The starting design was a nanobody modelled against a largely helical face of a phage gp6-like head-tail connector protein. All structures and binding outcomes described here were computed predictions, and none was measured in an experiment.

Target sequence: MLELEVVKKHCRIEPDFTDDDSLLTLYIGAASRYVETWTRRKMYESETSEGYADDPDSILPGDDVKAAMLLLIGHWYENRETVSVGQAATDIPFTVESLLQPYKIYGI

Starting nanobody: QLQLVESGGGLVQAGGSLRLSCTASGSVDNMGWFRQGPGKEREFVAYIFGPDGDLYYADSVKGRFTISRDNAKNTLYLQMNSLKSEDTAVYYCAALVVTRNTEDVWGKGTRVTVSS

Structure prediction before any mutation:
């Protein structure tokens, strides 16, 4: 799963500045839910997670999924006064779509 | 506004190497490479995050491809080694400029053909 320290580095936040930690933690959860909604898959933390072995429509946070999440969080953080957290956005950047496209379940 | 221009594509034999370049018209922190093979959807290859260069790779290219950046030249590189026919694609440079009006910028692509 995406670590808060990595998110803070991406957002150019000093490690010892903790004022936004709760907001960024919320964004990590929102990014995970966004990936799940957009792909129609359930995200698991690892191959050993309960339910993963039996779920044909799973997704793991590999480098492509992490990159997509980081871009989403960076976008929300930069625009945090105008962007609603937890809403599904249908106009996400094409770069984010391109990272997630291999996992997308169509028309099921 | 921001423009990305790829170069370095060409014909190469399987097992060979090729280096792609992407020159940006300005400084960008988040850049990467995507590719689209014949009859396939566009797919992720590699990405660099932030000025310190956290690196992310698609599983299919790990260990064979290396992404890097020369910030003084605003140029992104993709070193492709041990090329396979599956790597045949148009390779696109992409950047996400995160501002109040987040901009999604893509180059026109450079073609790589890997012959067996």
């Amino acid at each position: 799963m995406l670590e808060l320290e990595v998110v803070k580095k991406h957002c150019r936040i000093e490690p010892d500045f903790t004022d936004d930690d709760s907001l960024l933690t919320l964004y990590i959860g929102a990014a995970s839910r966004y990936v799940e909604t957009w792909t129609r898959r359930k995200m698991y933390e690892s191959e050993t997670s309960e339910g993963y072995a039996d779920d044909p429509d799973s997704i793991l946070p590999g480098d492509d999924v992490k990159a997509a999440m980081l871009l989403l969080i960076g976008h929300w953080y930069e625009n945090r006064e105008t962007v609603s957290v937890g809403q599904a956005a249908t106009d996400i950047p094409f770069t984010v779509e391109s990272l997630l496209q291999p996992y997308k379940i169509y028309g099921i | 506004q921001l423009q990305l221009v790829e170069s370095g594509g060409g014909l190469v034999q399987a097992g060979g190497s090729l280096r792609l370049s992407c020159t940006a018209s300005g400084s960008v922190d988040n850049m990467g490479w995507f590719r689209q093979g014949p009859g396939k959807e566009r797919e992720f290859v590699a990405y660099i995050f932030g000025p310190d260069g956290d690196l992310y790779y698609a599983d299919s290219v790990k260990g064979r491809f290396t992404i890097s950046r020369d910030n003084a030249k605003n140029t992104l590189y993709l070193q492709m080694n041990s090329l396979k026919s599956e790597d045949t694609a148009v390779y696109y440079c992409a950047a996400l400029v995160v501002t109040r009006n987040t901009e999604d910028v893509w180059g026109k692509g450079t073609r790589v053909t890997v012959s067996s």

Residues are numbered sequentially along each chain, without an antibody numbering scheme. The binder's Phe49 lay against the target's His10, Ala67, Leu70 and Leu71, and its Tyr47 and Leu96 also met Leu71. Binder residues Phe34, Phe44, Asp104 and Trp106 covered much of the target stretch from Pro93 to Leu99. Salt bridges joined the binder's Asp29, Asp54 and Lys62 to the target's Arg12, Lys9 and Asp63, respectively. Each mutant was made from the best design so far, called the parent sequence, and compared with it.

The first mutant changed binder Leu96 to Ile and scored level with the parent sequence. Isoleucine kept the contacts with target Leu71 and Pro93 and also reached Thr95. The two isomers apparently covered this nonpolar patch about equally well, and Leu96 stayed.

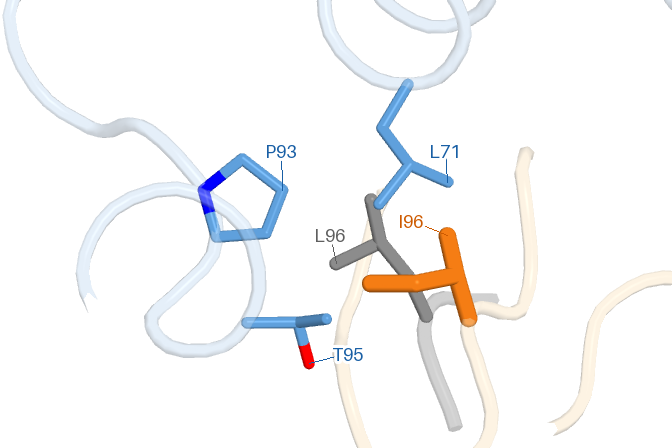
Leu96 to Ile, with the old side chain in gray, the new one in orange, and target Leu71, Pro93 and Thr95 in blue. Here and below, any dashes link polar atoms that lie close in one sampled model; the text counts only contacts that most of the models share.

Mutating binder Phe49 to Glu brought a large predicted loss. The phenyl ring had rested on target His10, Ala67, Leu70 and Leu71, whereas the mutant could not be placed reliably on the target. A likely reason is that glutamate removed a broad hydrophobic surface and put a charge where shedding water would be costly.

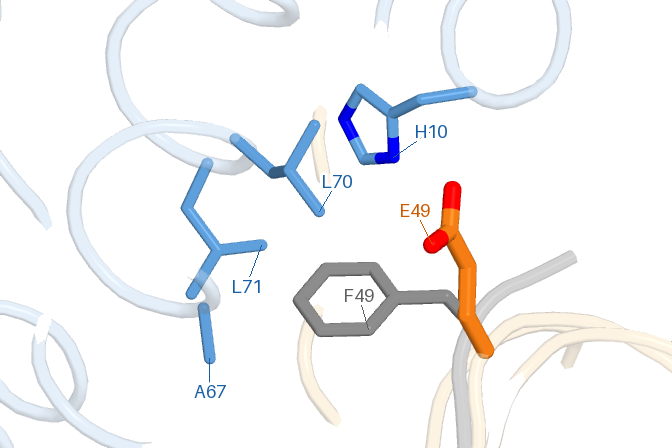
Phe49 to Glu, shown with target His10, Ala67, Leu70 and Leu71.

A double mutant, binder Asp52 to Glu with Ala94 to His, scored far below the parent sequence. Asp52 had only grazed target Lys9, and Ala94 had only grazed Thr95. The mutant had no dependable binding arrangement to inspect. Histidine may have been too bulky for the space around alanine, but the effects of the two mutations could not be separated.

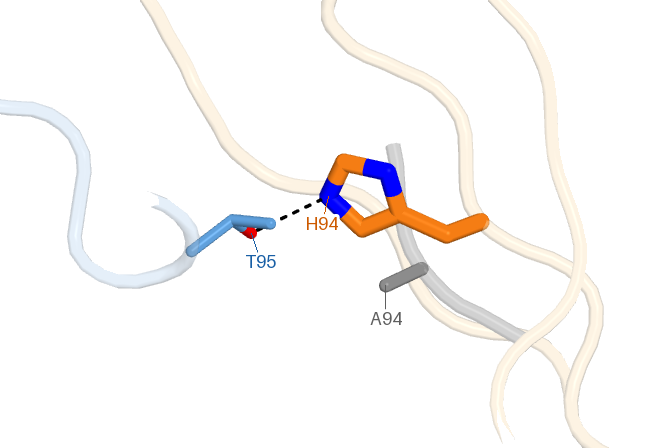
Ala94 to His, shown beside target Thr95.

Changing binder Asp29 to Gln made no appreciable difference to the prediction. The neutral amide gave up the salt bridge with target Arg12 and hardly reached that residue, and binder Pro51 lost its contact with Arg12 too. These interactions seemed to contribute little, as is common for salt bridges exposed to water. Asp29 was retained.

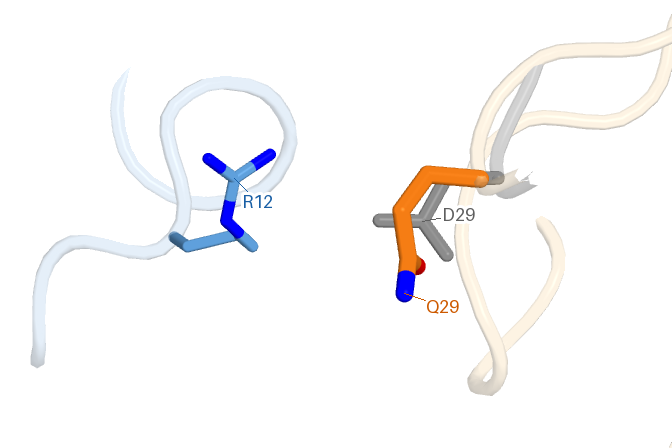
Asp29 to Gln, shown beside target Arg12.

Binder Phe49 to Tyr, combined with Tyr56 to His, gave a large predicted loss. In the parent sequence both rings touched target Leu70, with Phe49 extending over the neighboring nonpolar patch and Tyr56 reaching Asp63. The mutant's placement was too uncertain to assign contacts. A buried hydroxyl at 49 or a smaller, more polar ring at 56 could each have been responsible.

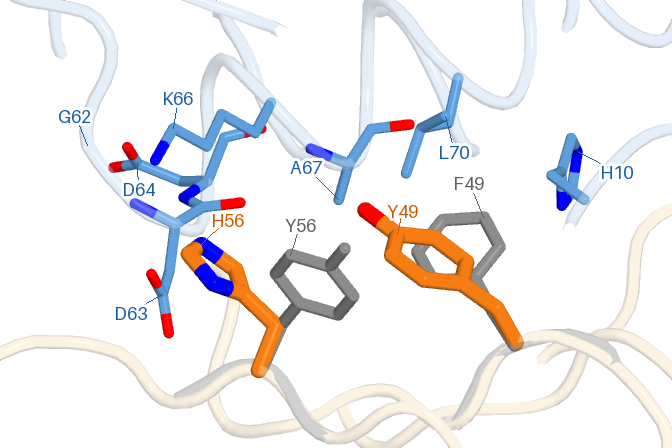
Phe49 to Tyr and Tyr56 to His, laid onto the parent's pose among target residues including His10, Asp63, Ala67 and Leu70.

Pairing binder Asp29 to Gln with Ala95 to Tyr produced a mutant that scored far below the parent sequence. Ala95 had made no consistent contact with the target, and no trustworthy complex emerged after the change. Since Gln29 alone had been tolerated, Tyr95 was the likelier cause, perhaps because its large ring disturbed the nanobody's own packing.

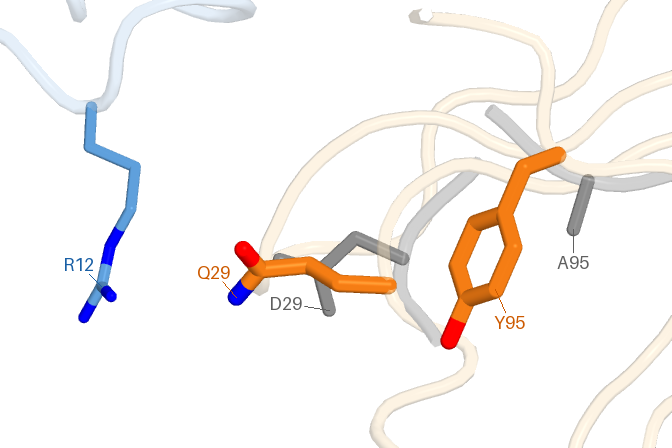
Asp29 to Gln and Ala95 to Tyr, shown with target Arg12.

The mutant carrying binder Leu55 to Thr and Thr99 to Gly scored above the parent sequence. Position 55 remained at the fringe of target Asp63. Position 99 kept its hydrogen bond to target Asn79, which used the binder's backbone and so needed no side chain. The contacts did not explain the gain, and neither mutation could be credited alone. Both were carried forward.

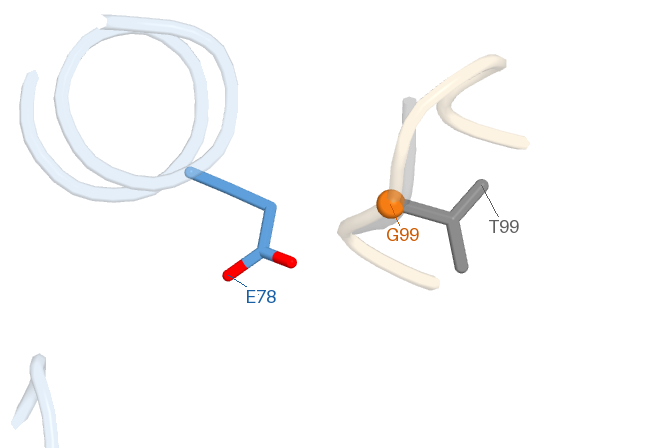
Thr99 to Gly, shown near target Glu78.

With binder Ala94 to Ser, the prediction was essentially unchanged. Where alanine had scarcely met target Thr95, the serine hydroxyl formed a hydrogen bond with it. Such a bond replaces bonds to water, which may be why it brought no net benefit. The parent sequence kept Ala94.

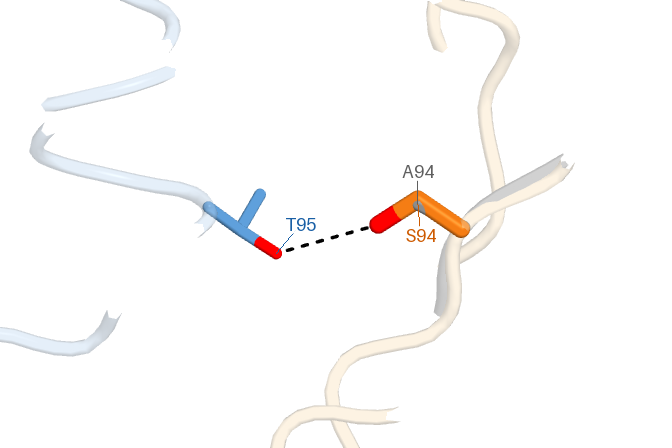
Ala94 to Ser, shown beside target Thr95.

Changing binder Tyr47 to Met yielded a predicted gain. Tyrosine had touched target Leu71 and Thr95, while methionine touched only Leu71. Elsewhere, binder Thr102 settled against target His75, and binder Trp106 lost contact with target Ser98. A flexible, nonpolar side chain may have fitted Leu71 more comfortably and let the interface adjust. Met47 joined the parent sequence.

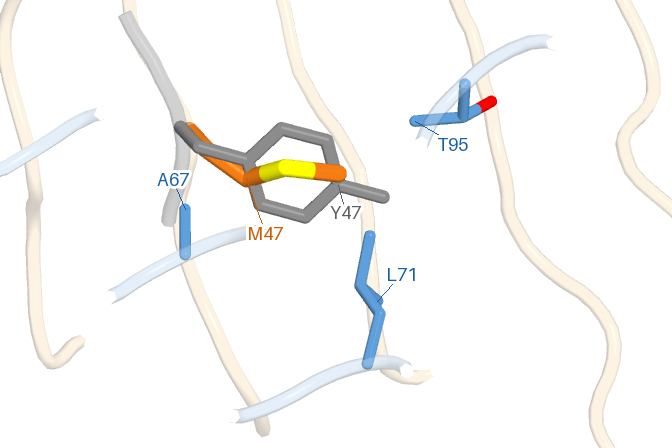
Tyr47 to Met, shown with target Ala67, Leu71 and Thr95.

The binder mutation Arg100 to Asn scored below the parent sequence. Both residues merely brushed target Asn79, so direct contacts offered no explanation. The loss of positive charge or a change in the loop's preferred shape may have mattered.

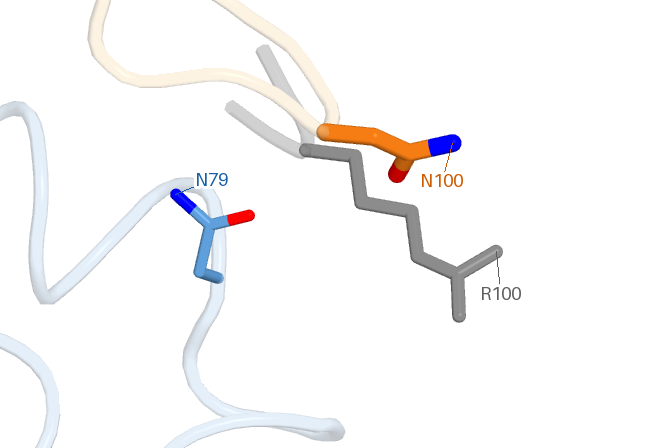
Arg100 to Asn, shown beside target Asn79.

At the same position, Arg100 to Lys scored on a par with the parent sequence. Lysine also made only glancing contact with target Asn79. Taken with the asparagine result, this suggested that a long, positively charged side chain was useful here even without a close partner. Arg100 stayed.

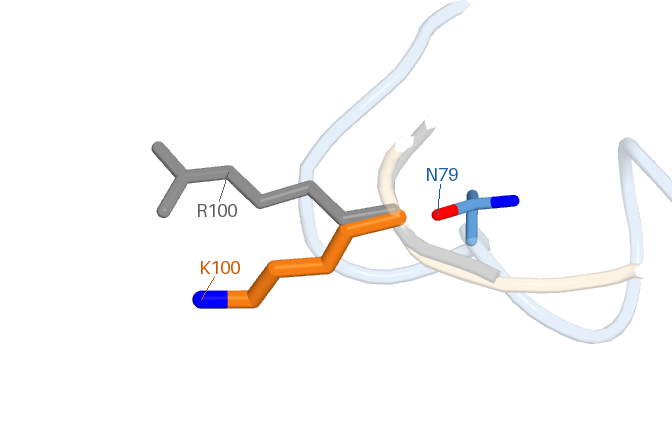
Arg100 to Lys, shown beside target Asn79.

Mutating binder Val98 to Tyr produced a predicted gain. Valine had reached only target Glu78. Tyrosine kept that contact and extended across His10, Leu71, Gly74 and His75, forming hydrogen bonds to His10 and the backbone of Leu70. A glycine leaves a hollow on a helix surface, and the ring probably filled the space over Gly74 while delivering its hydroxyl to polar partners. Tyr98 was carried forward.

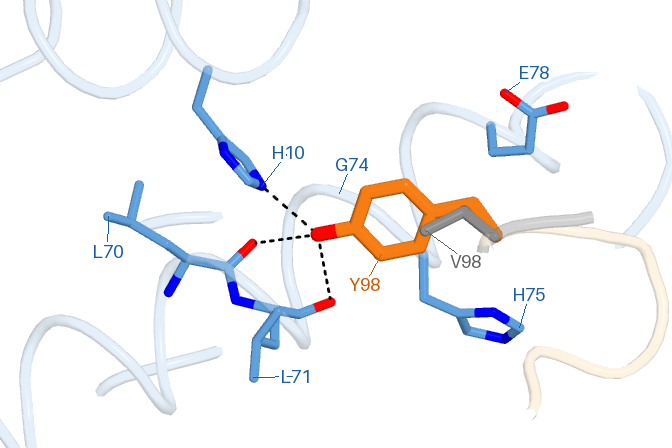
Val98 to Tyr, shown with target His10, Leu70, Leu71, Gly74, His75 and Glu78.

From that parent sequence, binder Tyr98 to Trp led to a predicted loss. Tryptophan still lay against target His10, Gly74, His75 and Glu78, but lacked tyrosine's hydrogen bonds and its contact with Leu71. An added contact between binder Pro51 and target Arg12 did not compensate. Aromatic bulk alone appeared insufficient.

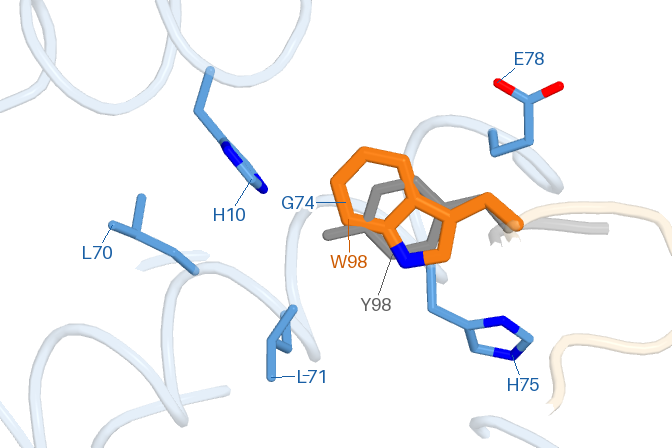
Tyr98 to Trp, shown with target His10, Leu70, Leu71, Gly74, His75 and Glu78.

Binder Tyr98 to Ile scored below the parent sequence. The shorter, branched side chain touched only target Gly74 and Glu78 and made no hydrogen bonds. Like valine and tryptophan, it supported the inference that this site favored tyrosine's combination of reach, shape and hydroxyl.

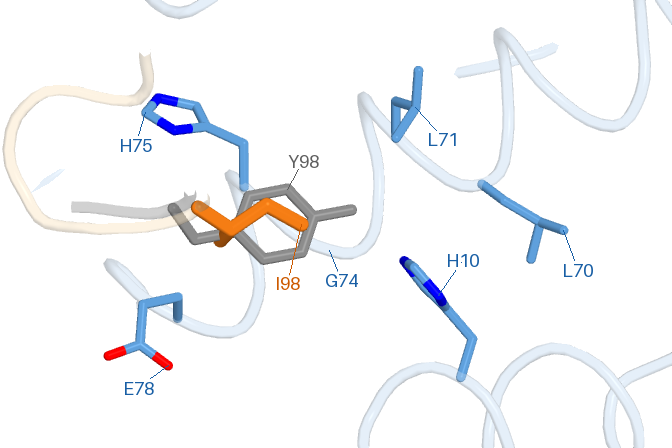
Tyr98 to Ile, shown with target His10, Leu70, Leu71, Gly74, His75 and Glu78.

Changing binder Tyr56 to Arg caused a large predicted loss. In this parent sequence, tyrosine rested against target Asp63, Lys66 and Leu70. Arginine gained a salt bridge to Asp63 and a contact with Ala67, but left Leu70 and brought its positive charge close to Lys66. The salt bridge between binder Asp54 and target Lys9 also disappeared. Repulsion and the lost interactions probably outweighed the new ion pair, a reminder to consider all the neighbors of an added charge.

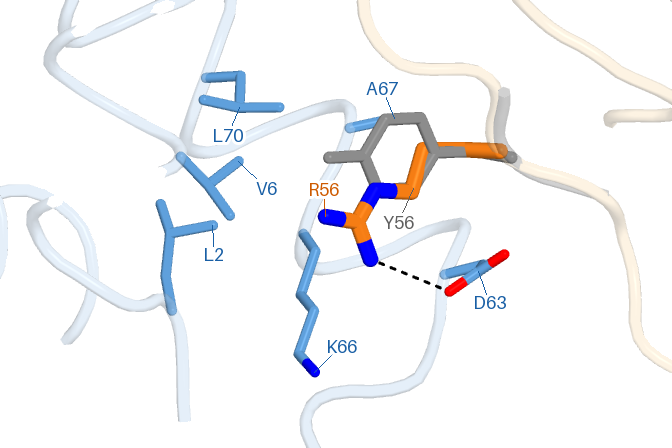
Tyr56 to Arg, shown among target residues including Asp63, Lys66, Ala67 and Leu70.

A mutant combining binder Leu96 to Asp with Thr102 to Gly scored far below the parent sequence. Aspartate gave up leucine's close contacts with target Leu71 and Pro93, while glycine lost threonine's hydrogen bond and packing with target His75. Binder Tyr98 also shifted its contacts from target His10 and the Leu70 backbone to Arg12. Either a charge beside the nonpolar patch or a loosened binding loop could have contributed, and neither mutation was tested alone.

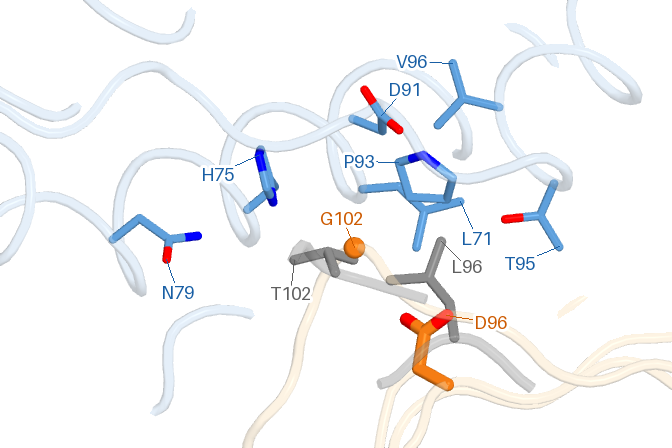
Leu96 to Asp and Thr102 to Gly, shown among target residues including Leu71, His75, Pro93 and Thr95.

The best design overall carried Tyr47 to Met, Leu55 to Thr, Val98 to Tyr and Thr99 to Gly. It scored far above the starting design, and its interface was predicted with confidence.

Final nanobody: QLQLVESGGGLVQAGGSLRLSCTASGSVDNMGWFRQGPGKEREFVAMIFGPDGDTYYADSVKGRFTISRDNAKNTLYLQMNSLKSEDTAVYYCAALVYGRNTEDVWGKGTRVTVSS

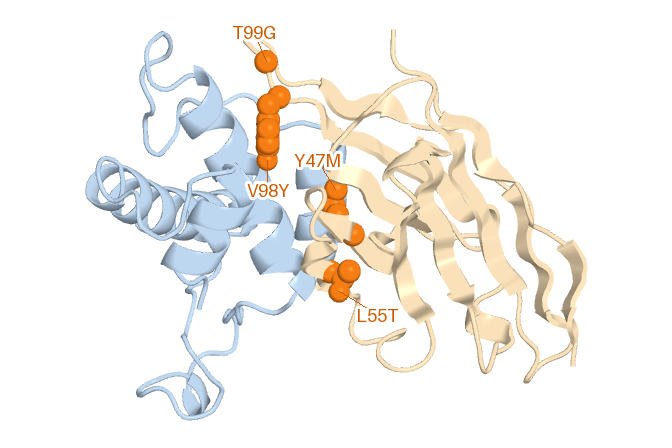
The whole final complex, with the target in pale blue, the binder in pale orange and the side chains that differ from the start as orange spheres.

Against this target, the predictions favored nonpolar coverage of the helical surface around Leu70 and Leu71. On the binder, that meant Phe at 49, Met at 47, Leu or Ile at 96, and Tyr at 56. They also favored Tyr at 98, whose ring covered target Gly74 while its hydroxyl found hydrogen-bond partners. The best design kept binder Phe34, Phe44, Asp104 and Trp106 against the target's Pro93 to Leu99 stretch, although these were never varied, and binder Thr102 against target His75. Binder Thr55 and Gly99 were favored as a pair, and Arg or Lys was preferred to Asn at 100.

The predictions argued against charged replacements at binder positions 49 and 56 and, on less direct evidence from double mutants, against Asp96 together with Gly102 and against bulky residues at 94 or 95. An isolated polar interaction at 29 or 94 made little difference, whereas hydrogen bonds that came with close packing, as at 98, accompanied a predicted gain.